Interviewer: A valine on one strand of this target offers its backbone to two nanobody loops at once. What are the proteins?

Designer: The target is a bacterial Imm33 domain-containing immunity protein. Every structure and outcome here is computed, and none comes from measurement.

Interviewer: So the target is: MNKKEPIEFIEKAGACIVSKNIINETGKLKWILREQSIDAVDNGWRFFSEIDDDDYINNPDNLVVCDFNTVANIEPAILGIYELPIGSDLQLVSENGKIRFVDNLTGKEV

And the starting nanobody, numbered sequentially rather than by an antibody scheme, is: EVKLVESGGGLVQPGGSLRLSCAASGFTFEYNAMAWYRQTPGKQRDLVADILADGVTYYGDSVKGRFTISRDNTKNTVYLQMNSLKPEDTAVYYCTALIRRADSNGLLTKSWGQGTQVTVSS

Modelled complex:
Amino acid sequence: MNKKEPIEFIEKAGACIVSKNIINETGKLKWILREQSIDAVDNGWRFFSEIDDDDYINNPDNLVVCDFNTVANIEPAILGIYELPIGSDLQLVSENGKIRFVDNLTGKEV
Amino acid sequence: EVKLVESGGGLVQPGGSLRLSCAASGFTFEYNAMAWYRQTPGKQRDLVADILADGVTYYGDSVKGRFTISRDNTKNTVYLQMNSLKPEDTAVYYCTALIRRADSNGLLTKSWGQGTQVTVSS
């Protein structure tokens, strides 16, 4: 297998929290939210997989603090939501290989 | 309990080098971001460098190209290699960890070491 150099899509995109199931590709990205940041490096994005339940995400050993571009290399669709404000609460919907994000508060496509 | 213990500070001449270490315990080191900050008297703490769990690094503008942050997950240790030291690098250097606590509702918290003095002087 060829080693693939990760792409830097956004310069200084910031740190986010991501489920280990996404990083390891055991589960697909499903739930997305942007929380209030406590540090300049933290961009507030949090990414959870379709197989993560509440007990899983409440265990900090199941989550990884990594660069936003790292997650974008796994699911490039998140580049389209990068600028959405703190308080964003979204789900990823995939139909016939086409990806869209739905706002969980309004039910509308973003 | 999160513990961060810095070492490696001291007095060094301008143009010299110094390597700081920070031993971490009380959390799963490999999943979290680590950083170095520094503070001079009467000023706010300034970011020196961050290293994320995936190895991505961020540097403050004044140290870029001179300082290198690294981590060894087998030793739960983060390092700061400081080259081409200048008098303005004189400060107390703090190790930090950016950690998601189990009882926080998705929020990160920052933990701080006690600091190590670096003095760059003739």

What does mutating the binder's alanine 33 to isoleucine, in CDR1, do?

Designer: It scores far below the starting design, our incumbent. Ala33 only grazes that valine, the target's Val65, and with isoleucine no reliable complex is predicted. A branched side chain probably lacks room.

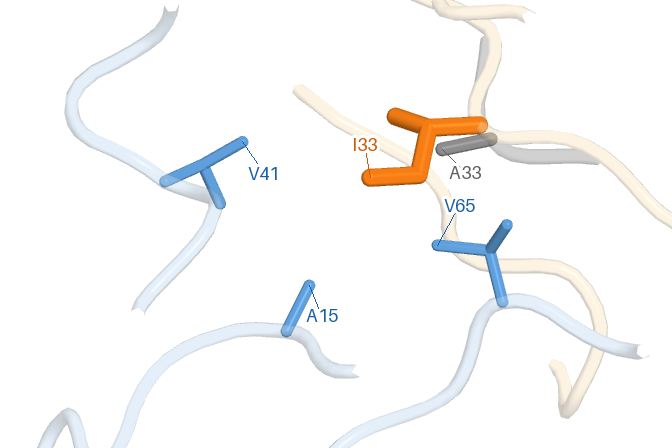
Alanine 33 to isoleucine, with the old side chain gray, the new one orange, and target Ala15, Val41 and Val65 blue. Each close-up shows one of several predicted models, with close polar atoms joined by dashes; a bond that most other predictions lack is treated as absent in the text.

Interviewer: And tyrosine 58 to leucine, in CDR2?

Designer: That scores below the incumbent. Tyrosine lies against target Lys12, Gly14 and Val41, hydrogen-bonding to Asp67 and the Gly14 backbone. Leucine has neither ring nor hydroxyl, and the binder's placement becomes uncertain.

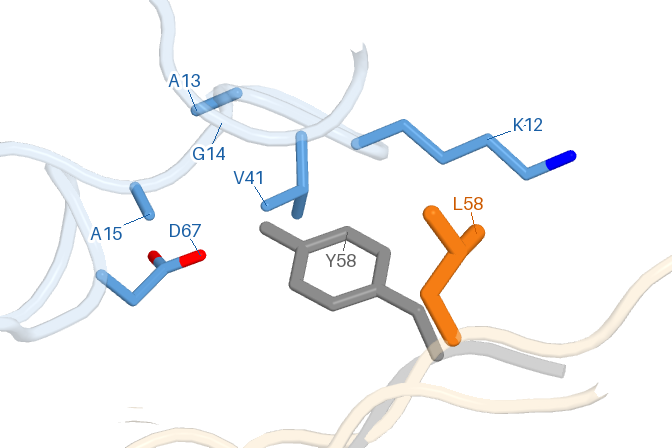
Tyrosine 58 to leucine, near target Lys12, Gly14, Val41 and Asp67.

Interviewer: Valine 56 to glutamine, in the same loop?

Designer: Also below. Valine rests on the target's Asp67, where a longer polar chain may fit poorly, though there is no dependable structure to confirm that.

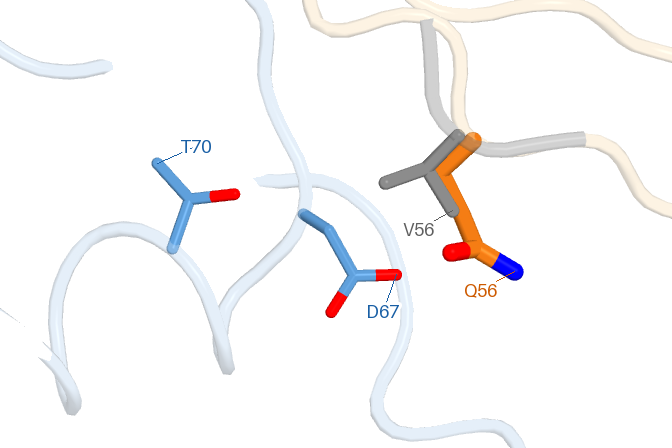
Valine 56 to glutamine, beside target Asp67 and Thr70.

Interviewer: What about glycine 106 to lysine, in CDR3?

Designer: It scores about level, so glycine stays. Glycine skims target Ile17, Glu35 and Arg46, while lysine skims only Arg46, apparently adding nothing useful.

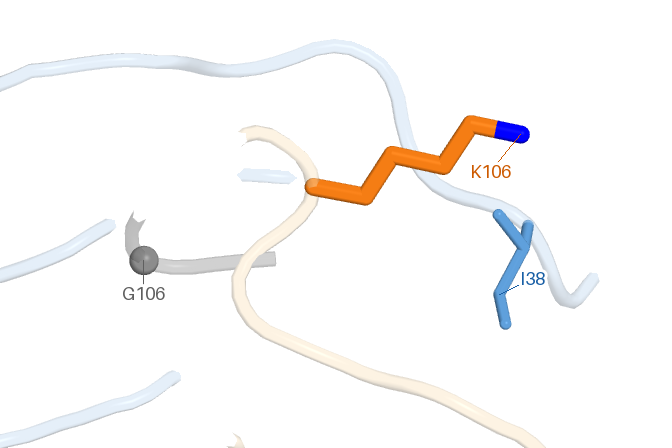
Glycine 106 to lysine near target Ile38, with the old binder overlaid on the new pose.

Interviewer: Next door, asparagine 105 to proline?

Designer: This variant scores above the incumbent and replaces it. Asparagine hardly reaches target Glu35, whereas proline settles against Ile57 and Asn58. The binder's Arg100 trades its hydrogen bond to the target's Ile57 backbone for bonds to the Pro60 and Leu63 backbones, and meets Ile17. Binder Ala102 leaves Pro60. Proline's rigid ring may favor a better-fitting loop shape.

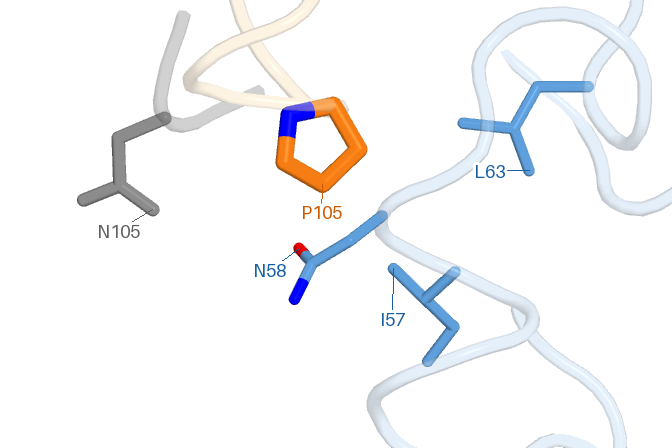
Asparagine 105 to proline near target Ile57, Asn58 and Leu63, with the old binder overlaid on the new pose.

Interviewer: With Pro105 in place, how does alanine 33 to leucine fare?

Designer: Far below the incumbent. Alanine's light touch on target Val65 again gives way to an unreliable complex, suggesting that bulk is the trouble, wherever the chain branches.

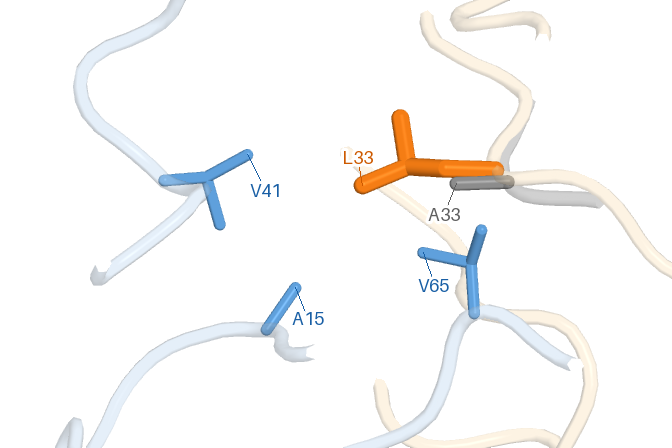
Alanine 33 to leucine, near target Ala15, Val41 and Val65.

Interviewer: Leucine 98 to phenylalanine, in CDR3?

Designer: That also scores far below. Both residues lean on target Asp39, and the binder's Lys64 now approaches the target's like-charged Lys12. The ring may fit awkwardly, but the contacts hardly explain so large a drop.

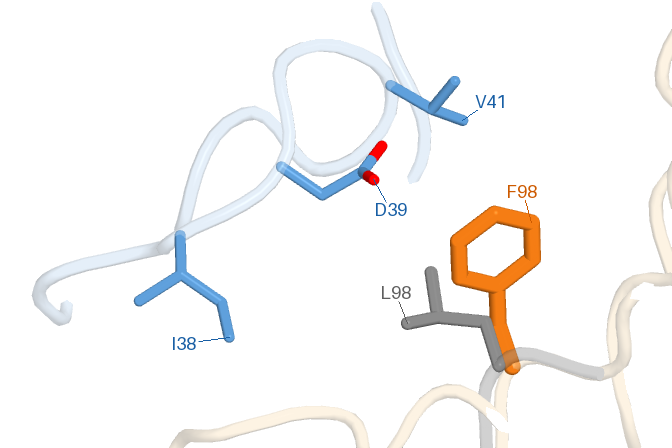
Leucine 98 to phenylalanine, beside target Ile38, Asp39 and Val41.

Interviewer: Alanine 102 to proline, further along that loop?

Designer: Roughly a tie, so it is not kept. Alanine has no lasting contact, and proline merely brushes target Asn58 and Pro60. Binder Arg100 reverts to its earlier hydrogen bond, Pro105 loses target Asn58, and Ala33 gains target Val65. These shifts may cancel out.

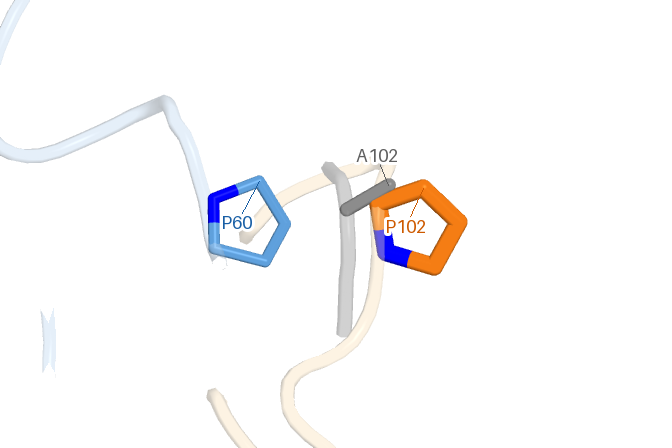
Alanine 102 to proline, beside target Pro60.

Interviewer: What happens with leucine 52 to methionine, in CDR2?

Designer: The variant scores far below the incumbent. Either side chain covers target Ala15, Cys66 and Asp67. Among the surrounding shifts, however, binder Tyr37 loses a hydrogen bond to target Asp39, and Tyr58 stops resting on target Gly14. Flexible methionine may brace this region less well.

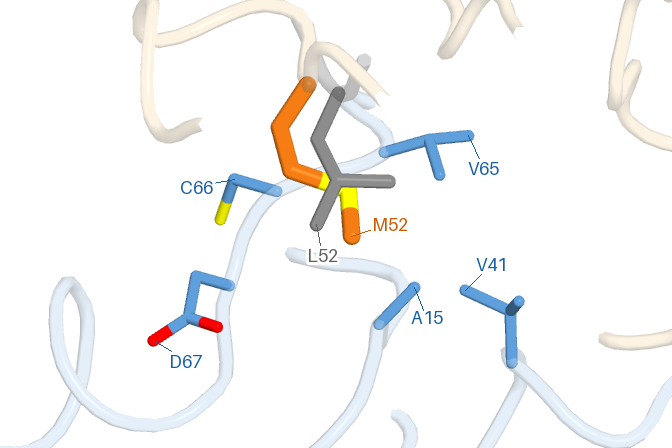
Leucine 52 to methionine, among target Ala15, Cys66 and Asp67.

Interviewer: Leucine 108 to histidine, in CDR3?

Designer: Far below again. Leucine nestles against target Ile17 and Asp42, while the more polar histidine finds no stable partner. Binder Arg100 also loses Ile17 and its bonds to the target backbone, so leucine plausibly anchors the loop.

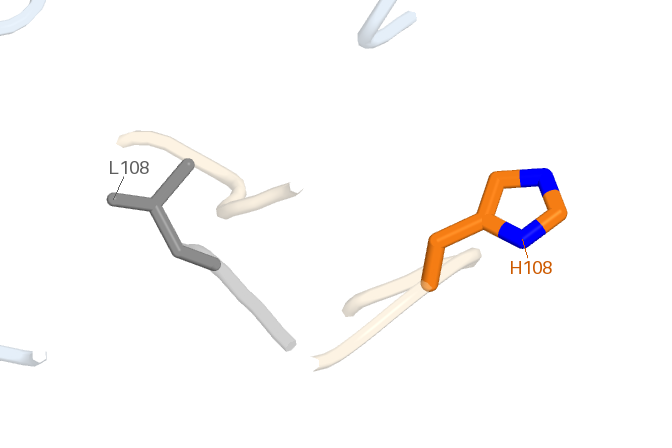
Leucine 108 to histidine, with the old binder overlaid on the new pose and no target residue close enough to draw.

Interviewer: And tyrosine 58 to phenylalanine?

Designer: It scores below the incumbent. The ring keeps target Lys12 and Val41 but loses Gly14 and the hydrogen bonds, and binder Arg100 sheds contacts too. Taken with leucine, this suggests that the ring helps seat the binder and the hydroxyl secures it.

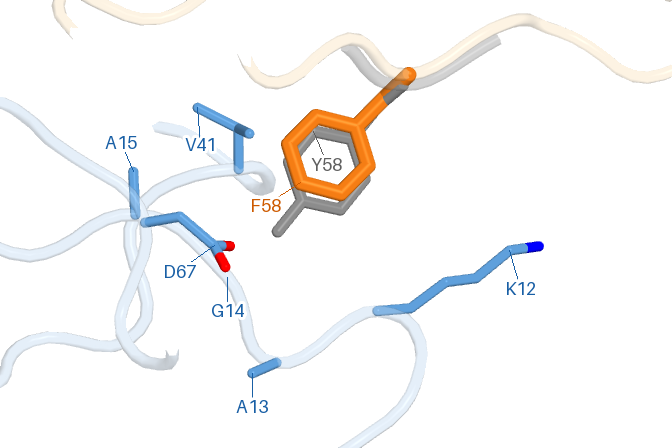
Tyrosine 58 to phenylalanine, near target Lys12, Gly14, Val41 and Asp67.

Interviewer: How about alanine 102 to phenylalanine?

Designer: That lands below as well. Like proline, it just grazes target Asn58 and Pro60, but here binder Arg100 parts from target Ile17. A large ring may disturb the loop while burying little.

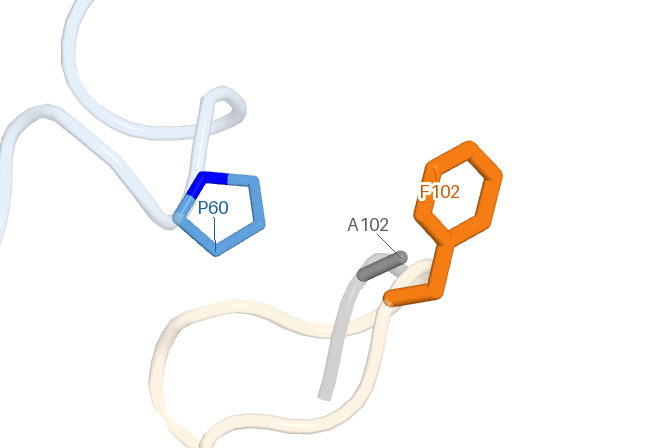
Alanine 102 to phenylalanine, beside target Pro60.

Interviewer: Threonine 109 to glutamate, also in CDR3?

Designer: It scores above, so Glu109 joins Pro105 in the incumbent. Old and new residues alike only skim target Ile38. The mutation adds negative charge, but the contacts do not explain the gain.

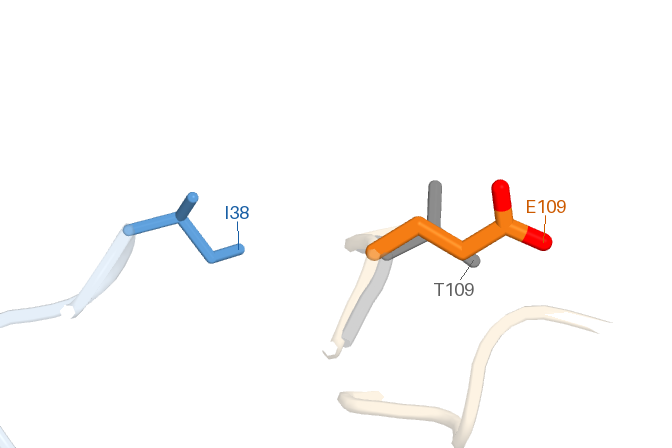
Threonine 109 to glutamate, beside target Ile38.

Interviewer: Alanine 53 to isoleucine, in CDR2?

Designer: This one scores far below the incumbent. Alanine's backbone hydrogen-bonds to that of target Val65, and isoleucine yields no trustworthy pose. Its bulk probably keeps the backbones apart.

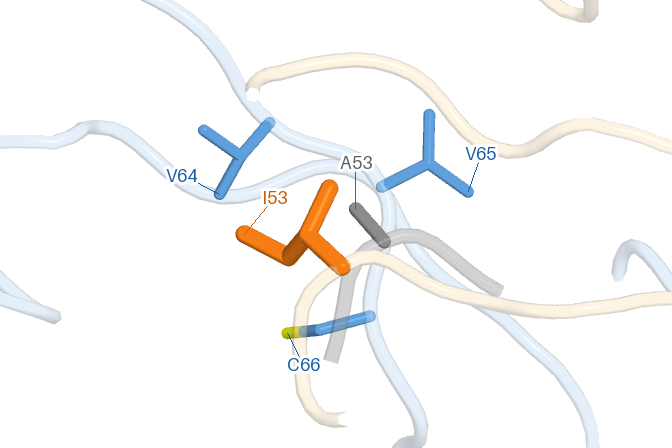
Alanine 53 to isoleucine, near target Val64, Val65 and Cys66.

Interviewer: Its neighbor, aspartate 54 to asparagine?

Designer: Far below, despite the similar shape. Aspartate touches target Cys66 and hydrogen-bonds to Thr70 and the Asp67 backbone. Asparagine retains only the Thr70 bond. A charged carboxylate is likely the better acceptor for that backbone amide.

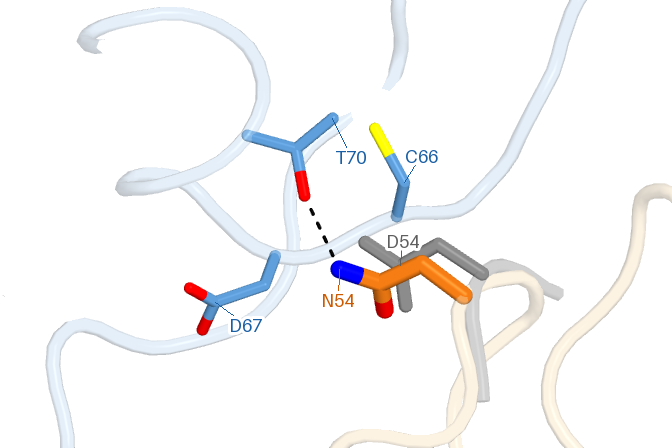
Aspartate 54 to asparagine, beside target Cys66, Asp67 and Thr70.

Interviewer: What of tyrosine 31 to glutamate, in CDR1?

Designer: They score about the same, and tyrosine stays. Both contact target Lys20 and Asp61 and pair with the Val65 backbone. Glutamate adds Val64 and turns a hydrogen bond with Lys20 into a salt bridge, but repulsion from Asp61 may offset that.

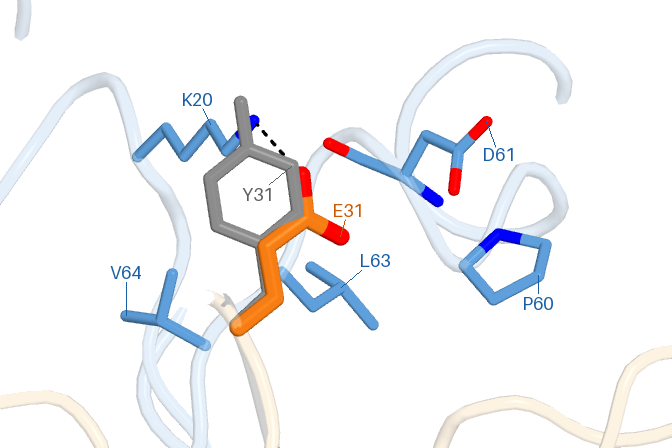
Tyrosine 31 to glutamate, near target Lys20, Asp61 and Val64.

Interviewer: And arginine 100 to valine, in CDR3?

Designer: Valine scores above the incumbent and is kept. Arginine lies on target Pro60 and Leu63 and bonds to their backbones. Valine gives up those bonds but fits against both residues and Ile17. Binder Leu98 and Pro105 also gain contact with target Ile38 and Ile57, respectively. This greasy patch seems to prefer a compact hydrophobic group.

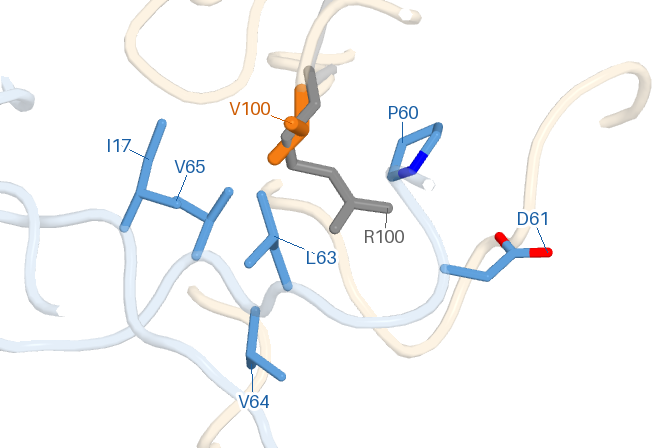
Arginine 100 to valine, among target Ile17, Pro60 and Leu63.

Interviewer: Which design comes out best overall?

Designer: The one carrying Pro105, Glu109 and Val100, which scores far above the start and has a confidently predicted interface: EVKLVESGGGLVQPGGSLRLSCAASGFTFEYNAMAWYRQTPGKQRDLVADILADGVTYYGDSVKGRFTISRDNTKNTVYLQMNSLKPEDTAVYYCTALIVRADSPGLLEKSWGQGTQVTVSS

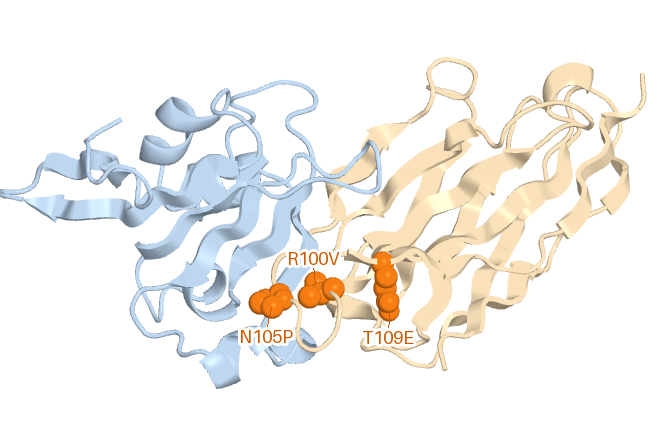
The final complex, with the target pale blue, the binder pale orange, and side chains differing from the start as orange spheres.

Interviewer: So what does this target want from a binder?

Designer: The predictions favor backbone pairing from binder positions 31 and 53 to target Val65, with small alanines at 33 and 53. Position 31 accepts tyrosine or glutamate. Around target Asp67, they favor the binder's Leu52 and Val56 for packing, a carboxylate at 54, and tyrosine's ring and hydroxyl at 58.

In CDR3, they favor leucines at 98 and 108, valine at 100 and proline at 105, covering the target's hydrophobic Ile17, Ile38, Phe48, Ile57 and Leu63. Glutamate is preferred at 109 for unclear reasons, while the larger residues tried at 102 and 106 bring no gain. They argue against bulk at 33 or 53, aromatic rings at 98, 102 or 108, and even conservative swaps at 52, 54 and 58.